The target is DNA gyrase subunit A from Burkholderia multivorans, and the sequence shown may be only one domain of it.

Target sequence: LTHRIDVVRRRTVFQLRKAKDRLHLVEGLLIAILDIDEAIQLIRSSDDAATARTRLMDVFDLSELQATYILDLQLPRLTKFSRLELEAERDELKERIDYLESLLADEAKLRELVASELEATAEIIATPRRTVLI

Starting binder sequence: HLSEEEKERALRKLERVRESLREFMPEILARARAKIARVRREEGGSEAGREKVRELEERLERYKKSGRETLRLFERKFAEIRS

Every structure and every outcome below is computed, not measured, so all that is said about binding is a prediction.

## Round 1: Arg16, Phe24, Ser66

What happens when the binder takes Arg16Trp + Phe24Tyr + Ser66Tyr? In the first helix, Arg16 forms salt bridges with target Asp91 and Glu95, and Phe24 packs against target Glu27, Leu30 and Arg90. Ser66, in the second helix, rests on target Leu34.

Result: The trio is expected to reduce affinity greatly, and the starting design remains the running best. The model finds no reliable placement for the variant, so its new contacts are unknown. One likely factor is Arg16Trp, which removes a positive charge facing two acidic residues.

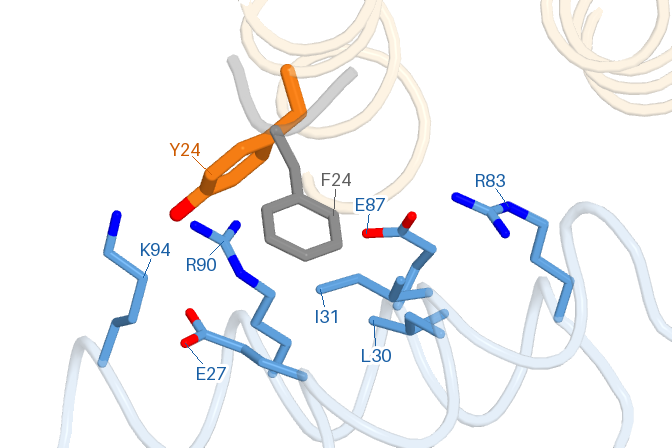
Phe24Tyr laid onto the earlier design's pose, with the old side chain gray, the new one orange and target residues Glu27, Leu30, Ile31, Arg83, Glu87, Arg90 and Lys94 blue. Only one of the repeated predictions is pictured each time, with dashes for its possible hydrogen bonds; some don't hold up in repeat predictions, and the text doesn't count them.

## Round 2: Arg59, Tyr63, Ser66

How does the second helix take Arg59Tyr + Tyr63Ile + Ser66Leu? Arg59 pairs with target Glu38 and packs on Val59. Tyr63 lies against target Leu34 and Asp35, and Ser66 against Leu34.

Result: A large drop in affinity is expected, so the running best is unchanged. The binder's position can't be modelled with confidence. Losing the charge of Arg59 opposite Glu38 probably hurts, though the other two swaps may share the blame.

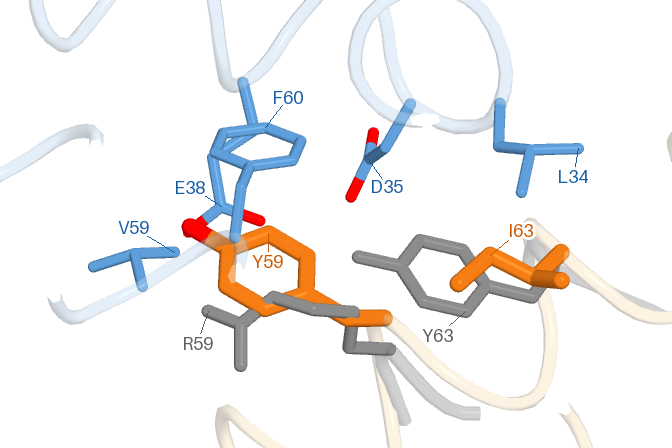
Arg59Tyr and Tyr63Ile laid onto the earlier design's pose, near target residues Leu34, Asp35, Glu38, Val59 and Phe60.

## Round 3: Val17, Leu21, Ile28

Can the nonpolar side chains of the first helix be resized, with Val17Phe + Leu21Ala + Ile28Val? Val17 packs on target Glu87 and Ala88, Leu21 on Glu87, and Ile28 on Ile31 and Leu34.

Result: These swaps are expected to reduce affinity by a wide margin, and none is carried forward. No dependable pose emerges. Perhaps the changes in size, one larger and two smaller, spoil the packing; the round can't say which matters most.

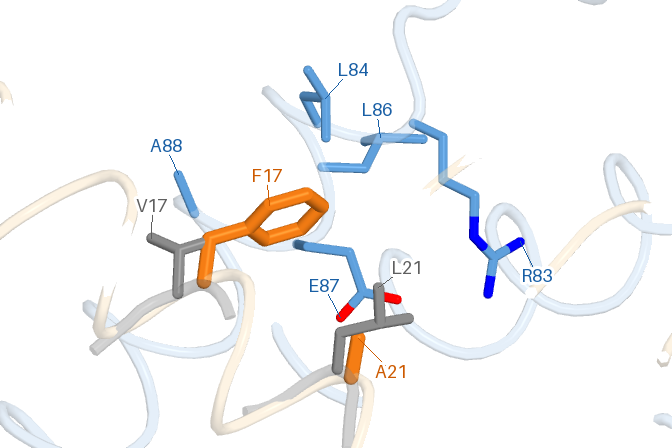
Val17Phe and Leu21Ala laid onto the earlier design's pose, near target residues Arg83, Leu84, Leu86, Glu87 and Ala88.

## Round 4: Phe24, Arg31, Lys35

What do Phe24Met + Arg31Asn + Lys35Tyr do to the first helix? Phe24 packs on target Glu27, Leu30 and Arg90. Arg31 has only marginal contact with target Ile31 and Asp61. Lys35 hydrogen-bonds to the backbone of target Asp58 and forms a salt bridge with Asp61.

Result: Affinity is expected to fall greatly, and the running best stays put. The prediction leaves the interface unresolved. A plausible reason is that Tyr35 lacks the positive charge that Lys35 offers Asp61.

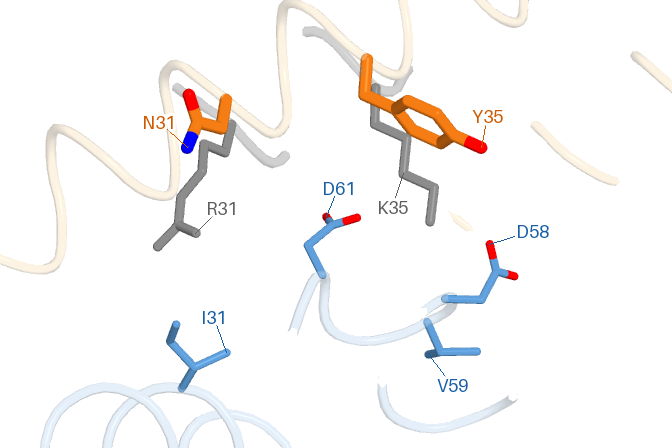
Lys35Tyr and Arg31Asn laid onto the earlier design's pose, near target residues Ile31, Asp58, Val59 and Asp61.

## Round 5: Ser20, Phe24, Met25

Does the middle of the first helix accept Ser20Gln + Phe24Tyr + Met25Ile? Ser20 hydrogen-bonds to target Arg90, Phe24 packs on Glu27, Leu30 and Arg90, and Met25 packs on Leu34.

Result: The combination is expected to reduce affinity greatly, so the design goes on without it. Again the model can't place the binder reliably. The swaps look mild on paper, and the known contacts don't explain so large a loss. Phe24Tyr also appears in round 1, but never alone.

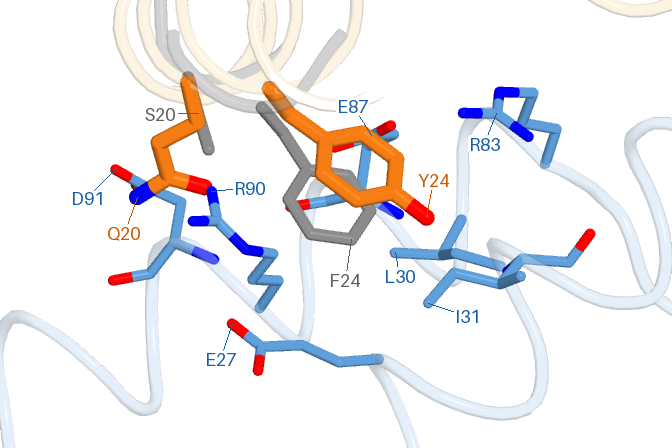
Phe24Tyr and Ser20Gln laid onto the earlier design's pose, near target residues Glu27, Leu30, Ile31, Arg83, Glu87, Arg90 and Asp91.

## Round 6: Leu21, Phe24, Leu29

What follows from Leu21Phe + Phe24Arg + Leu29Tyr? Leu21 packs on target Glu87, and Phe24 on Glu27, Leu30 and Arg90. Leu29, also in the first helix, has no lasting contact with the target.

Result: A steep loss of affinity is expected, and the running best holds. The variant's contacts remain undefined. Phe24Arg probably contributes, since it brings a second positive charge close to target Arg90.

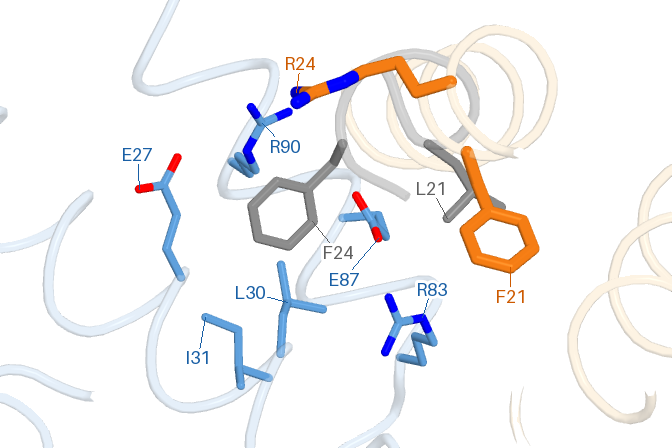
Phe24Arg and Leu21Phe laid onto the earlier design's pose, near target residues Glu27, Leu30, Ile31, Arg83, Glu87 and Arg90.

## Round 7: Leu21, Glu23, Phe24

How do Leu21Gln + Glu23Gln + Phe24Val fare together? Leu21 packs on target Glu87, Glu23 forms a salt bridge with Lys94, and Phe24 packs on Glu27, Leu30 and Arg90.

Result: They are expected to reduce affinity greatly, leaving the running best as it was. There is no trustworthy pose to read. Glu23Gln gives up the negative charge that pairs with Lys94, which may be part of the cause.

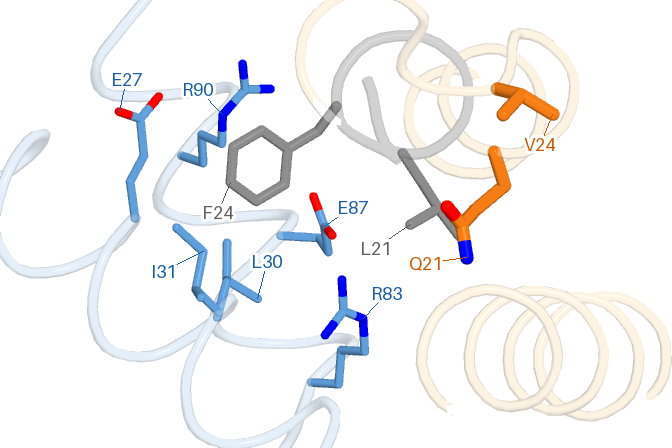
Phe24Val and Leu21Gln laid onto the earlier design's pose, near target residues Glu27, Leu30, Ile31, Arg83, Glu87 and Arg90.

## Round 8: Ser20, Phe24, Thr70

Is there room for Ser20Tyr + Phe24Trp, and for an acid at Thr70Asp? Ser20 hydrogen-bonds to target Arg90, and Phe24 packs on Glu27, Leu30 and Arg90. From the second helix, Thr70 hydrogen-bonds to target Arg83 and packs on it.

Result: Much weaker binding is expected, and the swaps are dropped. The binder has no settled position in the model. An acid near Arg83 looks reasonable by charge, so the added bulk at positions 20 and 24 is the likelier problem, though this isn't isolated.

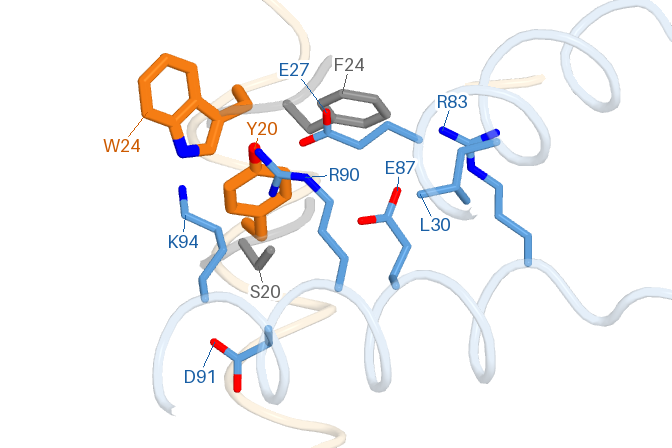
Ser20Tyr and Phe24Trp laid onto the earlier design's pose, near target residues Glu27, Leu30, Arg83, Glu87, Arg90, Asp91 and Lys94.

## Round 9: Leu21, Tyr63, Leu73

What do Leu21Lys + Tyr63Phe + Leu73Gln bring? Leu21 packs on target Glu87. In the second helix, Tyr63 packs on Leu34 and Asp35, and Leu73 on Leu84.

Result: The trio is expected to reduce affinity greatly, and the starting design is still the running best. Its interface can't be modelled with any certainty. Leu73Gln may matter here, because it sets a polar group against nonpolar Leu84.

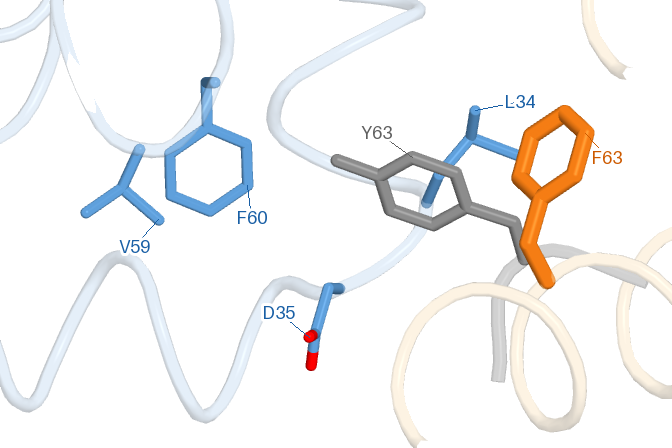
Tyr63Phe laid onto the earlier design's pose, near target residues Leu34, Asp35, Val59 and Phe60.

## Round 10: Val53, Ser66, Arg76

What changes in the second helix with Val53Ile + Ser66Gly + Arg76Glu? Val53 and Arg76 make no steady contact with the target, while Ser66 packs on target Leu34.

Result: This set is expected to enhance affinity, and all three swaps enter the running best. Glu76 now forms a salt bridge with target Lys80, a sensible match of opposite charges and the likeliest source of the gain. Gly66 keeps only a faint contact with Leu34, and Ile53 still has none. Elsewhere, Ser20 packs on Asp91 and Leu73 reaches Lys80 and Arg83, while Thr70 loses its contacts with Arg83.

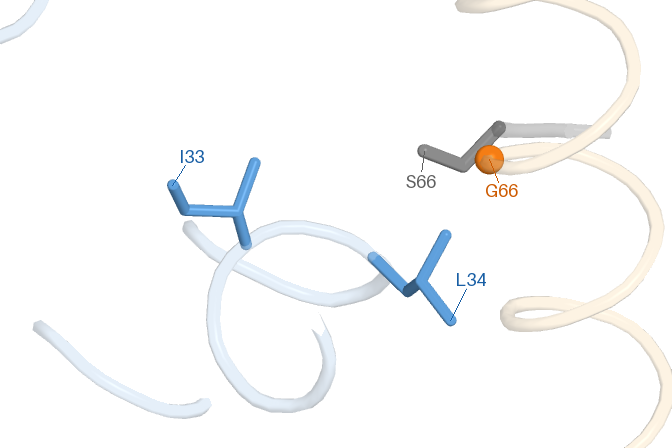
Ser66Gly near target residues Ile33 and Leu34.

## Round 11: Met25, Phe74, Glu76

Starting from the new running best, what do Met25Phe + Phe74Tyr + Glu76Arg do? Met25 packs on target Leu34, Phe74 packs on Leu84, and Glu76 holds its salt bridge with Lys80.

Result: Affinity is expected to drop greatly, so Glu76 and its neighbors stay. No firm pose is available. Glu76Arg puts like charges near each other, but Arg76 was also present in the starting design, which does have a modelled interface. The two aromatic swaps may therefore matter as well.

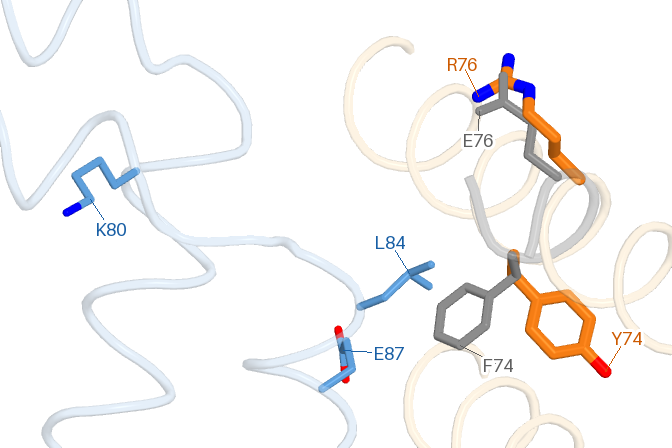
Phe74Tyr and Glu76Arg near target residues Lys80, Leu84 and Glu87.

## Round 12: Arg16, Ser20, Lys35

Can the polar contacts of the first helix be remade with Arg16Asn + Ser20Asp + Lys35His? Arg16 forms salt bridges with target Asp91 and Glu95. Ser20 hydrogen-bonds to Arg90 and packs on Asp91, and Lys35 hydrogen-bonds to the backbone of Asp58.

Result: The answer is an expected large reduction in affinity, with the running best kept. The model gives no clear view of the new contacts. As in round 1, position 16 loses its positive charge opposite two acids, which is a likely contributor.

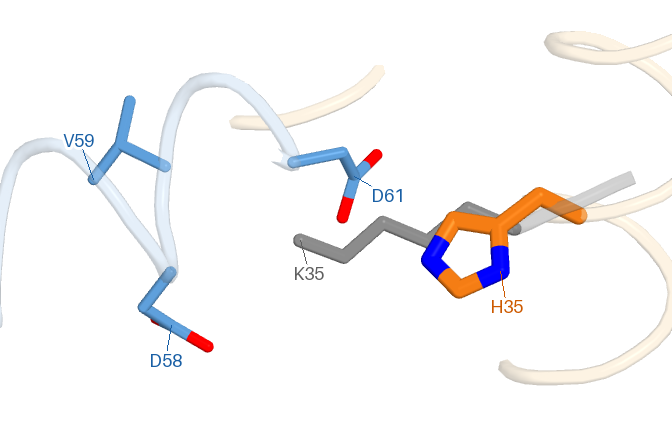
Lys35His laid onto the earlier design's pose, near target residues Asp58, Val59 and Asp61.

## Round 13: Arg31, Arg59, Leu73

What is the effect of Arg31Pro + Arg59Trp + Leu73Met? Arg31 grazes target Ile31, Phe60 and Asp61. Arg59 now pairs with target Asp35 and packs on Val59, and Leu73 packs on Lys80, Arg83 and Leu84.

Result: The swaps are expected to reduce affinity greatly, and none is kept. Where the binder would sit is unclear. Arg59Trp removes a positive charge beside Asp35, a probable cost, but proline within a helix could also be disruptive.

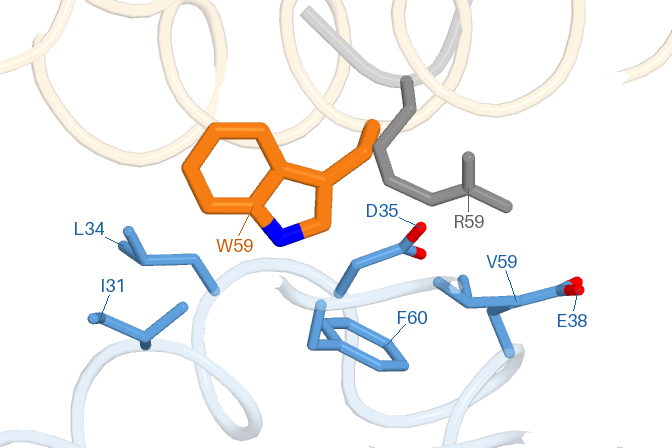
Arg59Trp laid onto the earlier design's pose, near target residues Ile31, Leu34, Asp35, Glu38, Val59 and Phe60.

## Round 14: Tyr63, Phe74, Glu80

How does the second helix respond to Tyr63Trp + Phe74Tyr + Glu80Asn? Tyr63 packs on target Leu34, Asp35 and Phe60, Phe74 packs on Leu84, and Glu80 only brushes Phe81.

Result: Affinity is expected to be greatly reduced, and the running best stands. This time the contacts can be read. Trp63 packs on Ile31, Leu34 and Phe60 but no longer on Asp35, Tyr74 keeps a trace of contact with Leu84, and Asn80 has none that lasts. Arg59 loses its salt bridge with Asp35, yet Arg62 gains one with Glu38, and Ser20 and Thr70 gain hydrogen bonds to Glu87 and Arg83. The weaker packing of Tyr74, more polar than Phe, may count most, but the contacts don't fully explain the size of the loss.

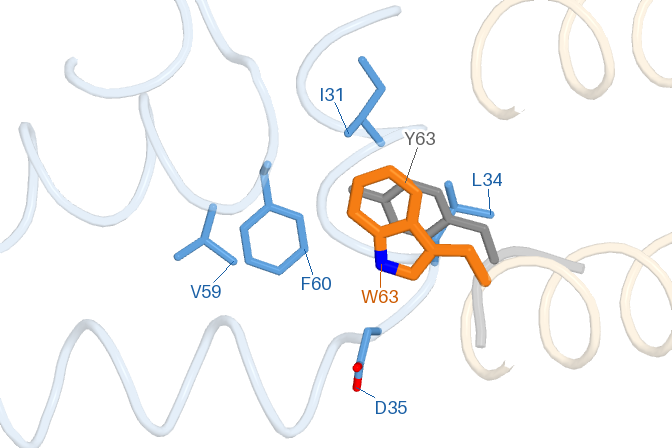
Tyr63Trp near target residues Ile31, Leu34, Asp35, Val59 and Phe60.

## Round 15: Leu21, Glu47, Lys65

What do Leu21His + Glu47Pro + Lys65Glu do? Leu21 packs on target Glu87. Glu47, near the start of the second helix, and Lys65, further along it, have no steady target contact.

Result: The trio is expected to enhance affinity and joins the running best. His21 still packs on Glu87 and now hydrogen-bonds to it too, so a polar ring beside an acid is the probable benefit. Pro47 and Glu65 still touch nothing steadily. Phe74 also comes to pack on Glu87, while Leu73 lets go of Lys80.

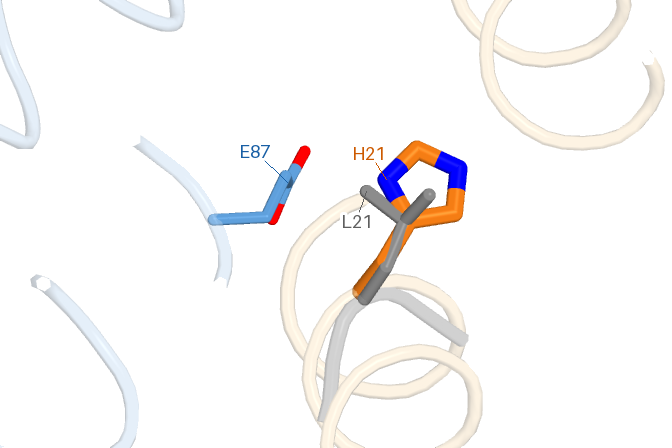
Leu21His near target residue Glu87.

## Round 16: Tyr63, Gly66, Leu73

Does the updated second helix tolerate Tyr63Phe + Gly66Ala + Leu73Glu? Tyr63 packs on target Leu34, Asp35 and Phe60. The backbone of Gly66 hydrogen-bonds to Arg83, and Leu73 packs on Arg83 and Leu84.

Result: A large reduction in affinity is expected, and the running best is untouched. The model offers no secure pose. Leu73Glu places a charge against nonpolar Leu84, which may outweigh any attraction to Arg83.

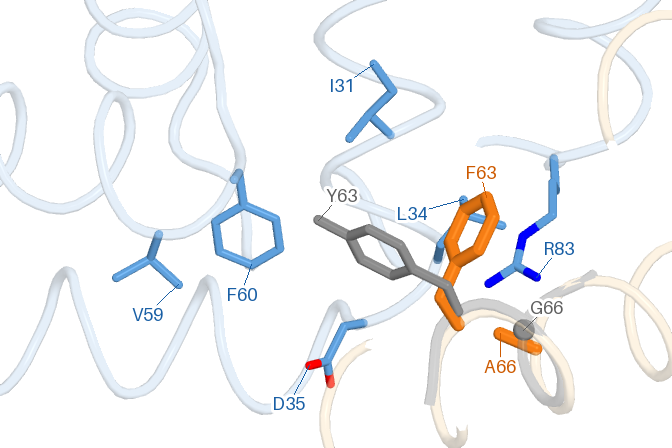
Tyr63Phe and Gly66Ala laid onto the earlier design's pose, near target residues Ile31, Leu34, Asp35, Val59, Phe60 and Arg83.

## Round 17: Arg18, Glu19, Pro26

Can swaps that don't face the target matter? Arg18Gln + Glu19Ala + Pro26Glu all fall in the first helix, at positions without steady target contact.

Result: They are expected to enhance affinity, and all three are carried forward. None of the new side chains gains a lasting contact. Lys35 shifts its salt bridge from target Asp58 to Asp61 and packs there, but contacts alone explain little. Replacing proline, a poor fit inside a helix, may steady the binder itself.

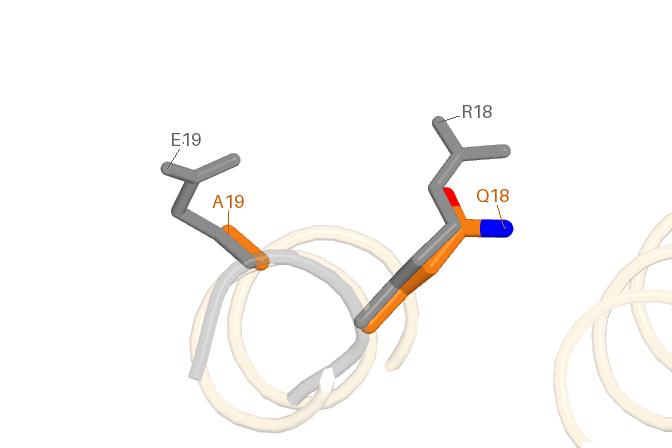
Arg18Gln and Glu19Ala, with no target residue close enough to be drawn.

## Round 18: Phe24, Glu69, Leu73

What becomes of the running best under Phe24Asn + Glu69Gln + Leu73Arg? Phe24 packs on target Glu27, Leu30, Ile31 and Arg90. In the second helix, Glu69 forms a salt bridge with Arg83, and Leu73 packs on Lys80, Arg83 and Leu84.

Result: The trio is expected to reduce affinity greatly and is set aside. Its contacts can't be assigned with confidence. Charge is a likely culprit: around basic Lys80 and Arg83, the binder loses an acid and gains a base.

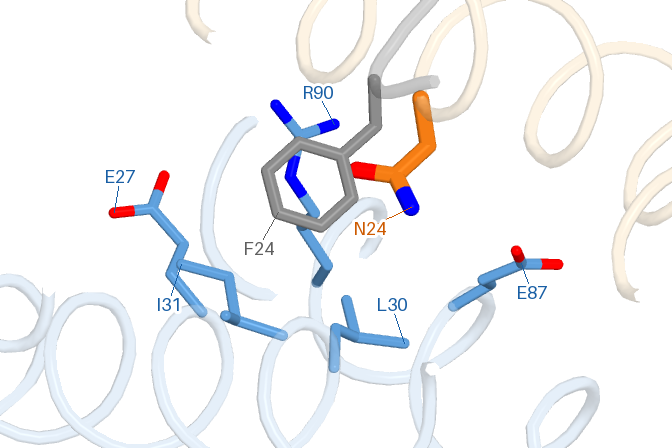
Phe24Asn near target residues Glu27, Leu30, Ile31, Glu87 and Arg90.

## The overall best

The design that emerges from round 17 is the best overall. It joins the swaps of rounds 10, 15 and 17, and is expected to enhance affinity greatly over the starting design.

Final binder sequence: HLSEEEKERALRKLERVQASHREFMEEILARARAKIARVRREEGGSPAGREKIRELEERLERYKEGGRETLRLFEEKFAEIRS

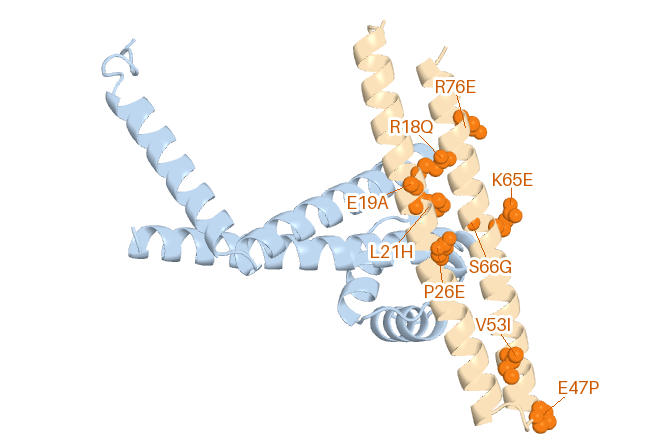
The whole final complex, with the target pale blue, the binder pale orange and the side chains that differ from the start shown as orange spheres.

## What this target wants from a binder

The predictions favor a binder whose charges mirror the target's. Basic side chains suit the acidic patches: Arg16 faces Asp91 and Glu95, Lys35 faces Asp58 and Asp61, and Arg59 faces Asp35 or Glu38. Each uncharged or weakly basic replacement tried there belongs to a losing set. Acids suit the basic patch, where Glu76 meets Lys80 and Glu69 meets Arg83. Avoid placing more positive charge there.

Between these patches, the predictions favor well-fitted nonpolar side chains: Phe24 by Leu30 and Ile31, Met25 and Ile28 by Leu34, and Leu73 and Phe74 by Leu84. Even close relatives, such as Tyr or Trp at 24 and Met at 73, appear only in losing sets. Tyr63 looks equally particular, since Phe, Trp and Ile all fail in company.

Position 21 favors His beside Glu87, and position 66 seems to favor Gly; larger residues there do poorly, though never alone. Swaps away from the interface can accompany gains, so the helices themselves deserve care.

Since every round changes several residues at once, treat each of these preferences as a strong hint, not a proven rule.